The binder covered a patch of strands and adjoining loops on a fibronectin type III domain-containing protein from Bacteroidota. This surface was mostly polar, with several aspartates, a lysine and an arginine alongside an exposed phenylalanine.

Target sequence: MNVPGNNLGLSEVRVFGKGYGEKPSQVKGFDVNRQTDRRDVGFSWKPVKGAQGYNIRWGIAPDKLYQSWLLYEVDDHFMRNLDRDTKYYFTIEAFNENGISEKSEIVEVR

Starting binder, a nanobody (VHH): DVQLVESGGGVVQPGGSLRLSCVASGYTSSIYLMGWYRQAPGKEREKVAHIWYGGYANYADSAKGRFTISRDESKNTVYLQMNSLRPEDTAAYYCRAGDEDYNIYYWGQGTLVTVSS

A model of the two together, with the target as the first chain:
Amino acid sequence: MNVPGNNLGLSEVRVFGKGYGEKPSQVKGFDVNRQTDRRDVGFSWKPVKGAQGYNIRWGIAPDKLYQSWLLYEVDDHFMRNLDRDTKYYFTIEAFNENGISEKSEIVEVR
Amino acid sequence: DVQLVESGGGVVQPGGSLRLSCVASGYTSSIYLMGWYRQAPGKEREKVAHIWYGGYANYADSAKGRFTISRDESKNTVYLQMNSLRPEDTAAYYCRAGDEDYNIYYWGQGTLVTVSS
């Protein structure tokens, strides 16, 4: 059985006709952990009502979060091939057709 | 393609226990994440718990202290031990798996849990 487990397959949950002018609220519960293989990082968060998707912003300094990973209709993510000994900084935003939430608190991963 | 088959659902009285199982097959790469979601009638699907390939687990607030997720890598099976069940735990429970290569999510067919006297 092939449930549409591909983000692109369920993919663009579109909130058309729901344009009340409200951007999503700030993401809460943003949990970021290195895995047993320290090059792997797992993410999870509490889904935000009205969010179309999420953007994980990240980098090697808290004021230089230049990397971006766009996600749709999920509340977890897995990132591989990070350097095992570099500190990384992650934050997450929710977005919909009306805007982008405040970013979460920045999480330092050692 | 990955296939997930759940089992272990049923009817139980409040305070009771159930253990759900989900077996993954058909994968061509590592399954980095397995987990459980549930959906009650008229509600959105919500995460219950997940467990990463190294054994690190996360729980929804509603599940903490009552549910335990575990994983048997040798059988590609994830379990959800549900204790102290309450009527609000009544839902269809769905297994979910994530593939390491694509961040692709696979879903099982669901198993029904009913908690009522």

Numbering is sequential along each chain and follows no antibody scheme. All structures and effects on binding were computed, and none was measured.

At the start, the binder's Tyr32 in CDR1 and Trp52 and Tyr53 in CDR2 gathered around target Phe78. The target's acidic pair, Asp75 and Asp76, met binder Leu33, Tyr37, Lys47, Arg96 and Tyr105. Binder Asp61 and Glu100 formed salt bridges with target Lys46 and Arg80, respectively. This design was the first lead.

The first mutant changed isoleucine 104 to valine in CDR3 and came out about level in the prediction. Neither side chain kept a steady contact with the target, so removing one carbon probably had little to disturb. The edit was not kept.

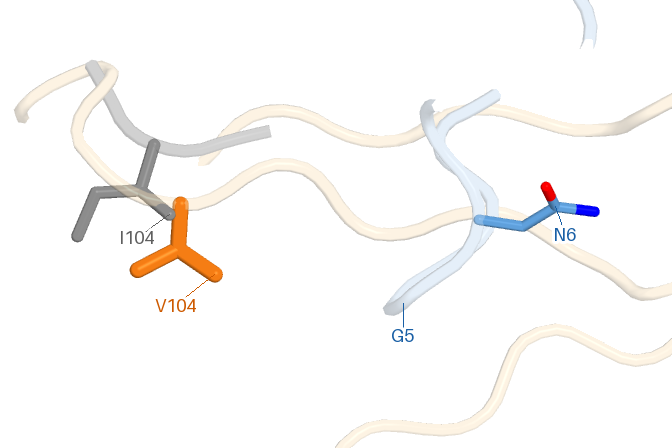
Isoleucine 104 to valine, with the old side chain in gray, the new one in orange, and target Gly5 and Asn6 in blue. In every panel, a dashed line is a polar contact in that particular model; only those that persist from model to model count as bonds in the text.

Changing tyrosine 105 to histidine, also in CDR3, left predicted binding about the same. Tyrosine had rested against target Val74 and hydrogen-bonded to both the side chain and backbone of Asp76, whereas histidine only grazed those residues. The tyrosine's contacts apparently added little overall. The current lead stayed as it was.

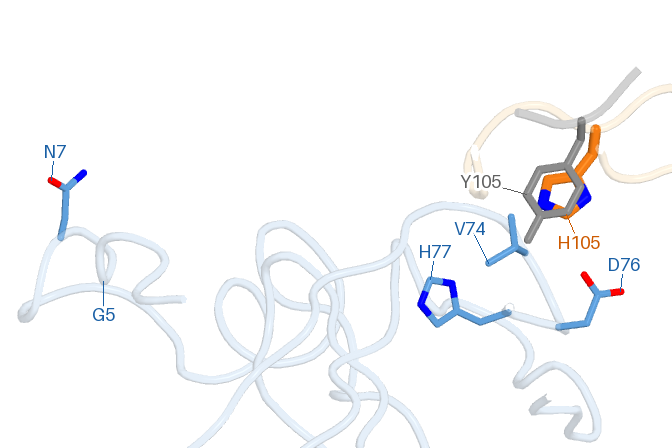
Tyrosine 105 to histidine, shown with target Val74, Asp76 and His77.

Tryptophan 52 to glutamate, together with glutamate 100 to glutamine in CDR3, gave a large predicted loss. The tryptophan had covered target Gln35, Gly42 and Phe78, and the glutamate had paired with Arg80. The mutant could not be placed reliably on the target. Putting an acid in place of a broad ring near an acidic surface was a plausible cause, as was removing the charge at 100.

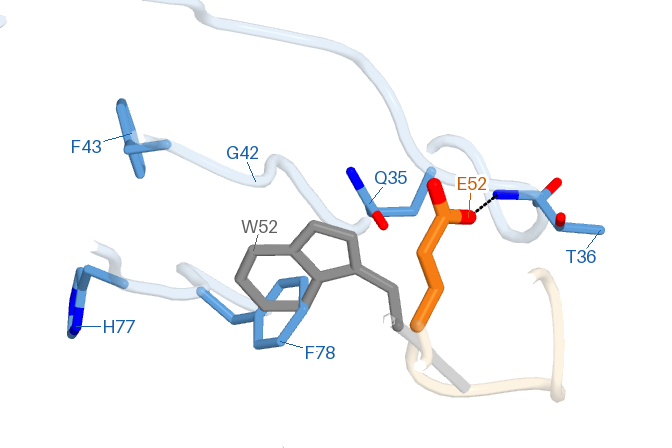
Tryptophan 52 to glutamate, shown with target Gln35, Gly42 and Phe78.

On its own, tryptophan 52 to methionine was expected to hurt badly. Again no dependable binding pose emerged. Methionine is hydrophobic but narrow and flexible, which suggested that the surface formed by target Gln35, Gly42 and Phe78 was better served by a flat, rigid ring.

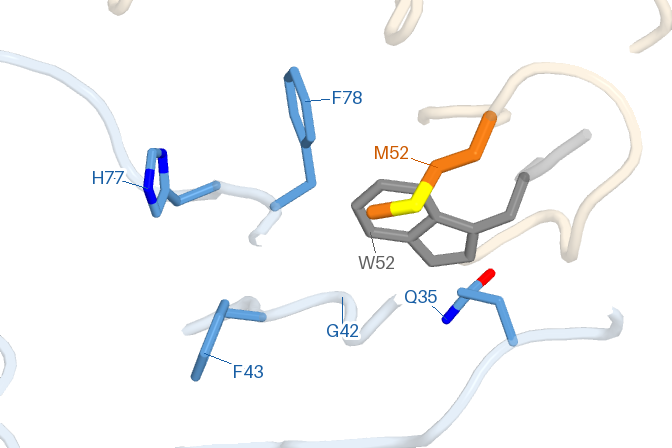
Tryptophan 52 to methionine, with target Gln35, Gly42, Phe43 and Phe78.

With arginine 96 to lysine, at the base of CDR3, the mutant came out ahead in the prediction. Arginine had formed salt bridges with target Asp75 and Asp76, while lysine paired only with Asp76 in this model. The contacts therefore did not explain the gain, although a more compact charged group may have fitted better beside the acids. This mutant became the current lead.

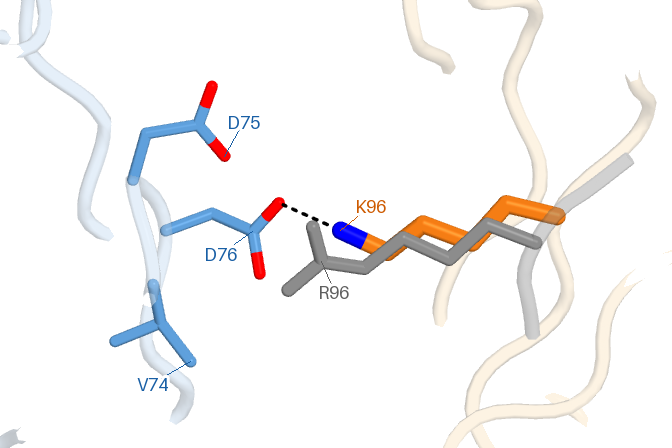
Arginine 96 to lysine, beside target Val74, Asp75 and Asp76.

The next mutant combined tyrosine 32 to isoleucine with tyrosine 53 to histidine and fell far behind in the prediction. Ile32 still lay against target Phe78. His53 had no lasting contact, whereas Tyr53 had packed against target Gln35 and Phe78 and hydrogen-bonded to Asp40 and the backbone of Asp37. The shorter ring's failure to reach those partners was a likely cause, though the edits were not separated.

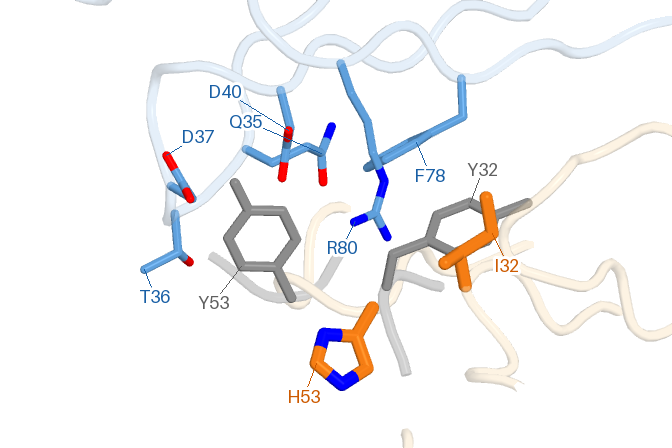
Tyrosine 53 to histidine and tyrosine 32 to isoleucine, with target Gln35, Asp37, Asp40 and Phe78.

Changing tyrosine 53 to proline brought a large predicted loss. The model found no trustworthy placement for this binder. Proline offered neither a ring face like tyrosine's for target Phe78 nor a hydroxyl for Asp37 and Asp40, and its constrained backbone may also have distorted CDR2.

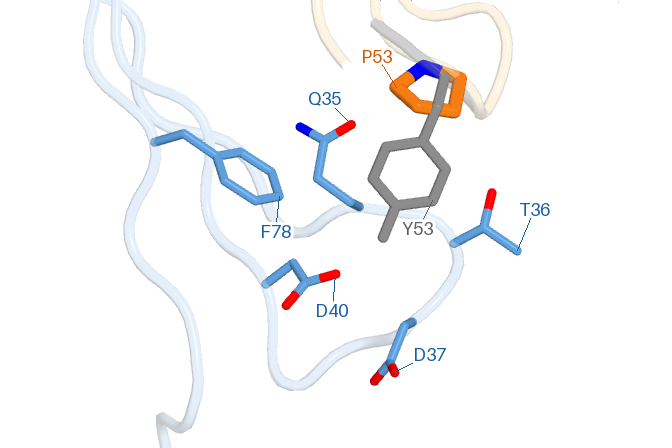
Tyrosine 53 to proline, with the mutant laid onto the earlier design's pose beside target Gln35, Asp37, Asp40 and Phe78.

Tyrosine 32 to valine, paired with tyrosine 102 to leucine in CDR3, made no appreciable difference to predicted binding. Valine preserved the contact with target Phe78, while leucine gave up the one with Trp69. Binder Tyr53 gained packing against target Asp40 but lost its bond to the Asp37 backbone. A small hydrophobic residue seemed adequate at 32, but the current lead was retained.

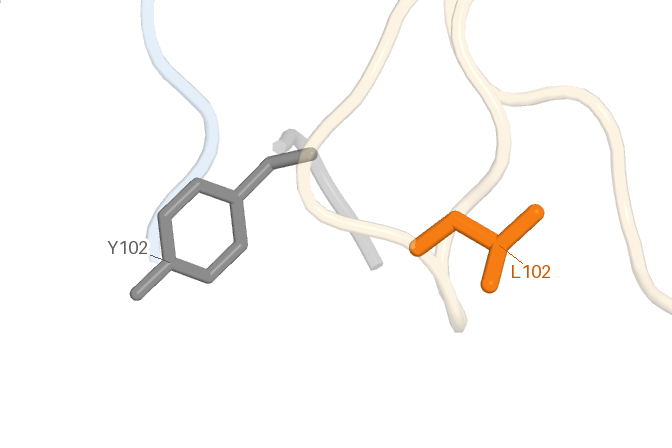
Tyrosine 102 to leucine, with the old binder laid onto the new pose and no target residue near enough to draw.

Tryptophan 52 to histidine came out roughly even with the current lead in the prediction. The binder adopted a different pose, however. Where tryptophan had covered target Gln35, Gly42 and Phe78, histidine lay against Asp76, His77 and Phe78 and hydrogen-bonded to Asp76. New contacts may have offset the old ones, so the tie did not show that histidine could do tryptophan's job. Trp52 stayed.

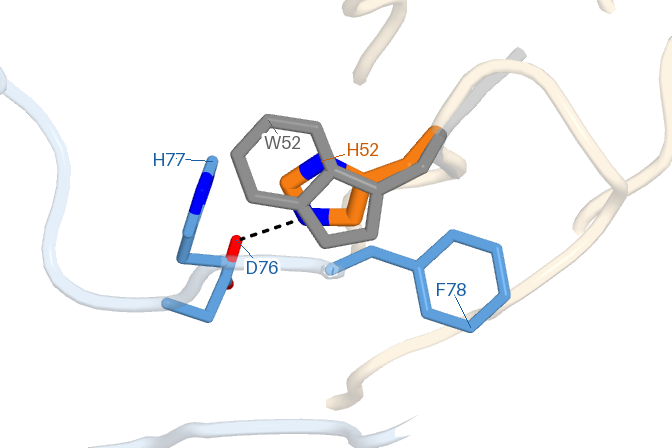
Tryptophan 52 to histidine, with the old binder laid onto the new pose beside target Asp76, His77 and Phe78.

The edit of tyrosine 102 to asparagine was expected to hurt. Tyrosine had leaned on target Trp69, while asparagine sat against His77 and Phe78. The leucine-containing mutant had lost Trp69 without a net cost, so the trouble more plausibly lay in bringing a polar amide against Phe78 or in rearranging CDR3.

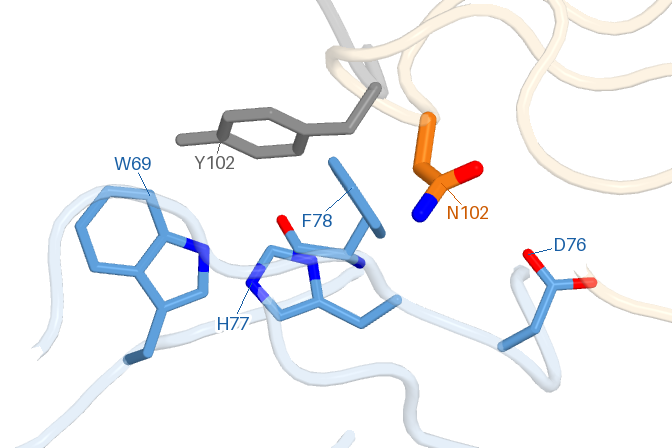
Tyrosine 102 to asparagine, shown with target Trp69, His77 and Phe78.

Combining tyrosine 32 to valine with tyrosine 105 to arginine produced a predicted gain. Val32 maintained the contact with target Phe78. In the current lead, Tyr105 had offered just a hydrogen bond to target Asp76; arginine formed a salt bridge with that residue, bonded to its backbone and packed against Val74. Added positive charge beside the acidic pair was a reasonable explanation, although neither edit was tested alone. Both were carried forward in the new lead.

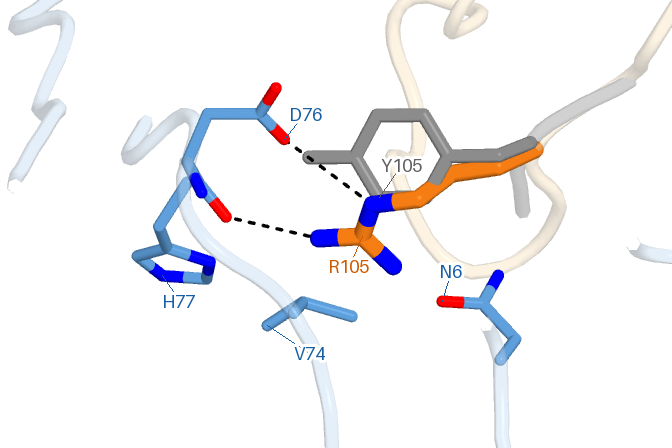
Tyrosine 105 to arginine, with the old binder laid onto the new pose near target Val74, Asp76 and His77.

A mutant carrying glycine 54 to threonine in CDR2 and lysine 96 to arginine came out far behind in the prediction. Glycine had only brushed target Thr36, while threonine pressed against Gln35. Binder Trp52 lost its own contact with Gln35, and Tyr53 lost its bond to the target's Asp37 backbone. Lys96 had by now reached both target Asp75 and Asp76, but arginine reached only Asp76. Either site could have contributed.

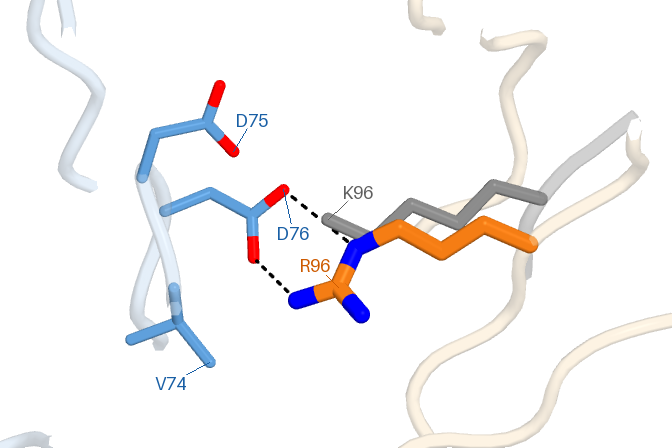
Lysine 96 to arginine, beside target Val74, Asp75 and Asp76.

Valine 32 to phenylalanine with glutamate 100 to threonine was expected to hurt substantially. Phenylalanine touched target Phe78, as valine had. Position 100 gave up its salt bridge with target Arg80 and also settled against Phe78. The lost charge pair, crowding around that ring, or both may have been responsible.

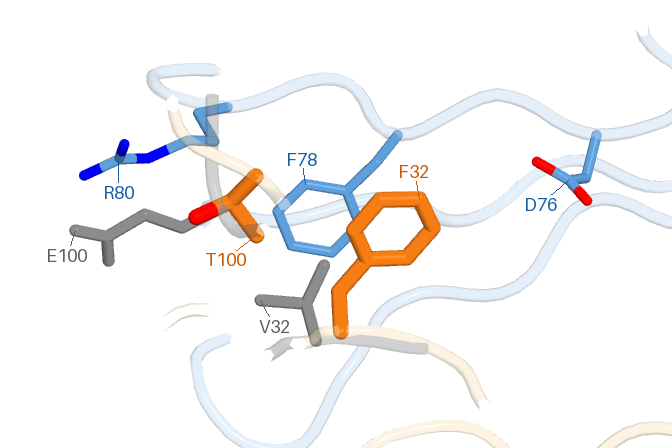
Glutamate 100 to threonine and valine 32 to phenylalanine, with target Asp76, Phe78 and Arg80.

When glycine 54 to threonine accompanied aspartate 99 to threonine in CDR3, the result was a predicted loss. Position 99 had no stable contact before or after. Thr54 packed against target Gln35 and hydrogen-bonded to it, but binder Tyr53 again lost its bond to the Asp37 backbone. A branched side chain may have unsettled CDR2, though an indirect effect from position 99 remained possible.

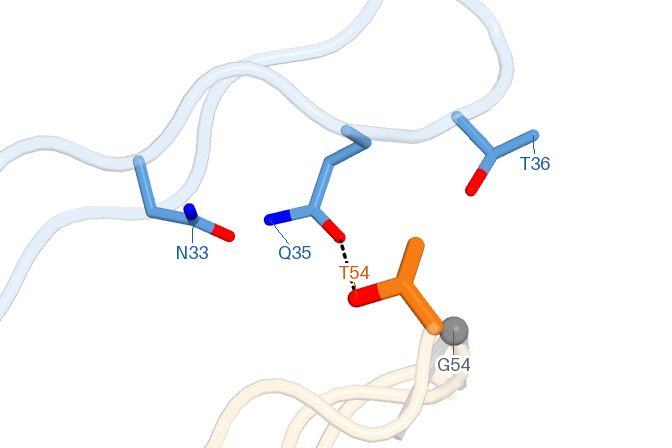
Glycine 54 to threonine, shown with target Asn33, Gln35 and Thr36.

Pairing glycine 54 to threonine with glutamate 100 to threonine left the mutant behind in the prediction. Thr100 touched target Phe78 and Arg80 but could not form the salt bridge. Thr54 took over the contact with target Gln35 from Trp52, and Tyr53 lost its backbone bond to target Asp37. That bond disappeared in all three Thr54 mutants, suggesting that glycine helped its neighbors sit properly, although the edit was never isolated.

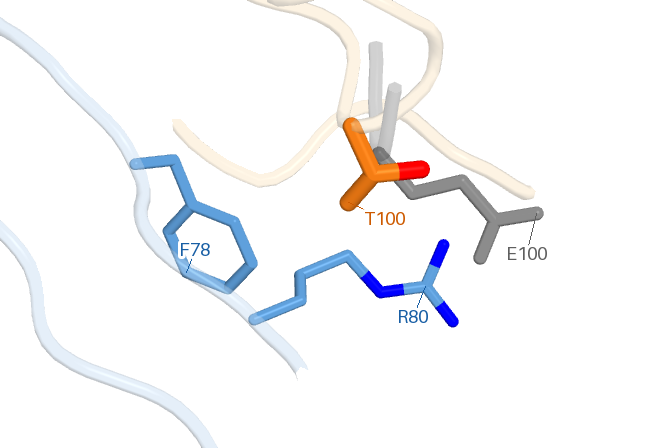
Glutamate 100 to threonine, beside target Phe78 and Arg80.

Tyrosine 53 to serine plus lysine 96 to arginine led to a large predicted loss. Serine scarcely reached target Gln35 and made none of tyrosine's contacts with Asp37, Asp40 or Phe78, probably because its hydroxyl sat too close to the backbone. Arg96 held no steady contact where lysine had bridged target Asp75 and Asp76. Two parts of the modelled interface thus weakened together.

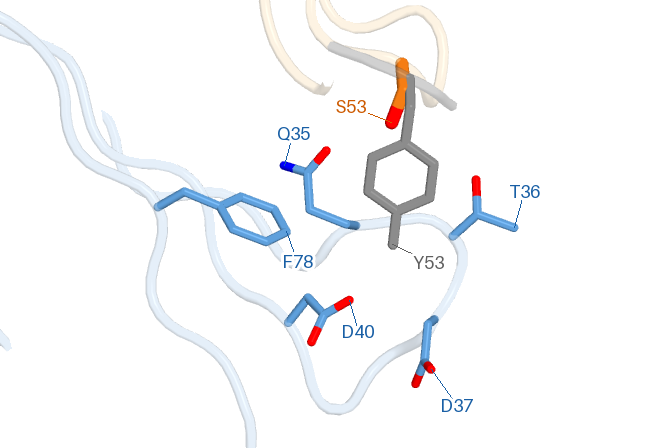
Tyrosine 53 to serine, with target Gln35, Asp37, Asp40 and Phe78.

Two CDR1 edits, valine 32 to isoleucine and leucine 33 to lysine, put the mutant far behind in the prediction. Ile32 stayed on target Phe78, and Lys33 kept leucine's packing against Asp76 while adding a salt bridge. Elsewhere, binder Tyr37 stopped packing against target Asp75, and binder Asp101 lost a salt bridge with Arg80. Another cation near Lys96 and Arg105 may have been costly to bury, though the bulkier residue at 32 could also have mattered.

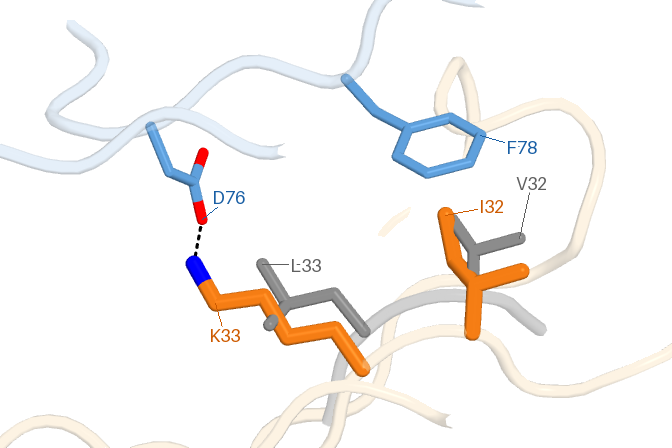
Leucine 33 to lysine and valine 32 to isoleucine, beside target Asp76 and Phe78.

For valine 32 to tyrosine with leucine 33 to alanine, the predicted loss was large. Tyrosine retained the contact with target Phe78, but alanine fell short of Asp76. Binder Lys47 gained hydrogen bonds to the backbones of target Trp45 and Asp75, and binder His50 gained one to Asp76. These apparently did not compensate for losing leucine's packing, Tyr53's bond to target Asp37 and Asp101's bridge to target Arg80.

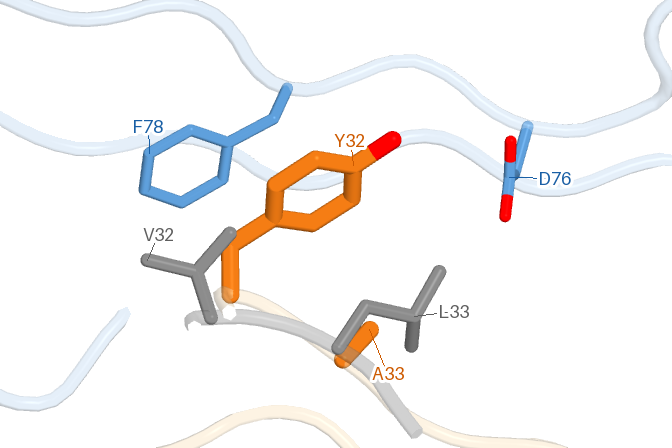
Valine 32 to tyrosine and leucine 33 to alanine, beside target Asp76 and Phe78.

Valine 32 to tyrosine together with tryptophan 52 to phenylalanine was expected to hurt. Phe52 kept tryptophan's partners and added target Phe43, while Tyr32 reached beyond Phe78 to touch His77 and hydrogen-bond to Asp76. The pose shifted, however, and binder Tyr53, Tyr56 and Asp101 lost polar links to target Asp37, Asp31 and Arg80, respectively. The shift may have cost more than the new contacts supplied.

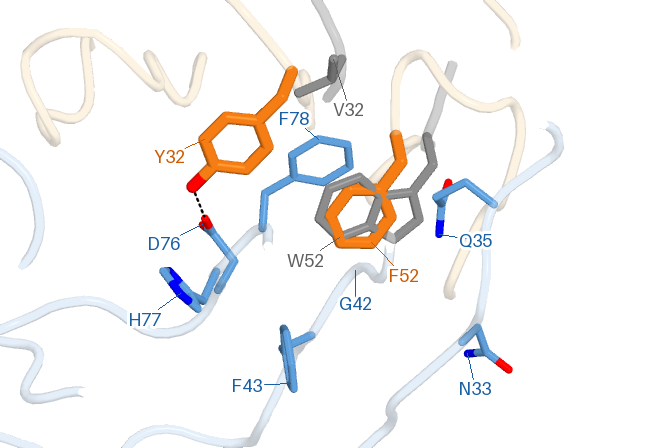
Tryptophan 52 to phenylalanine and valine 32 to tyrosine, with target Gln35, Phe43, Asp76, His77 and Phe78.

The best design overall carried arginine 96 to lysine, tyrosine 32 to valine and tyrosine 105 to arginine. It came out far ahead of the start in the prediction, with a confidently modelled interface.

Final sequence: DVQLVESGGGVVQPGGSLRLSCVASGYTSSIVLMGWYRQAPGKEREKVAHIWYGGYANYADSAKGRFTISRDESKNTVYLQMNSLRPEDTAAYYCKAGDEDYNIRYWGQGTLVTVSS

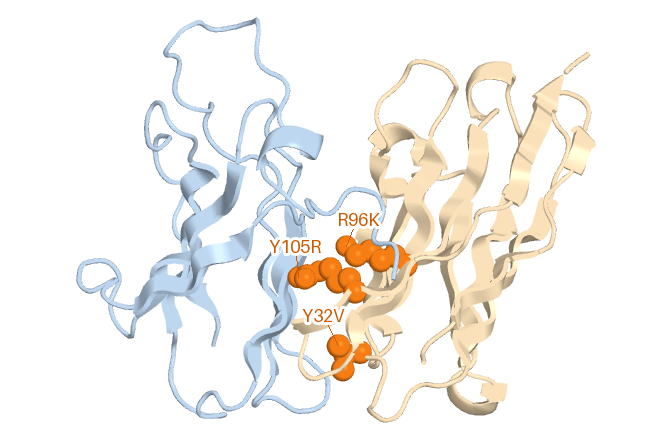
The whole final complex, with the target in pale blue, the binder in pale orange and the side chains that differ from the start as orange spheres.

Around target Phe78, the predictions favored a broad aromatic ring at binder position 52 and a tyrosine at 53, long enough to hydrogen-bond to target Asp40 and the Asp37 backbone. A compact valine sufficed at 32, and glycine appeared preferable at 54. At target Asp75 and Asp76, they favored well-placed positive charge from Lys96 and Arg105, alongside hydrophobic Leu33 and framework Tyr37 and Lys47. Binder Glu100 and Asp101 paired with target Arg80, binder Asp61 with target Lys46, and binder Tyr56 lay over target Asp31 and Asn33, though none of these was edited alone.

The clearest things to avoid were methionine at 52, proline at 53 and asparagine at 102. Paired edits also argued, less directly, against an acid at 52, shorter side chains at 53, threonine at 54, lysine or alanine at 33, and removing the charge at 100. Extra contacts did not ensure a predicted gain, and the favored design complemented the target's acidic pair while leaving the aromatic contacts of CDR2 in place.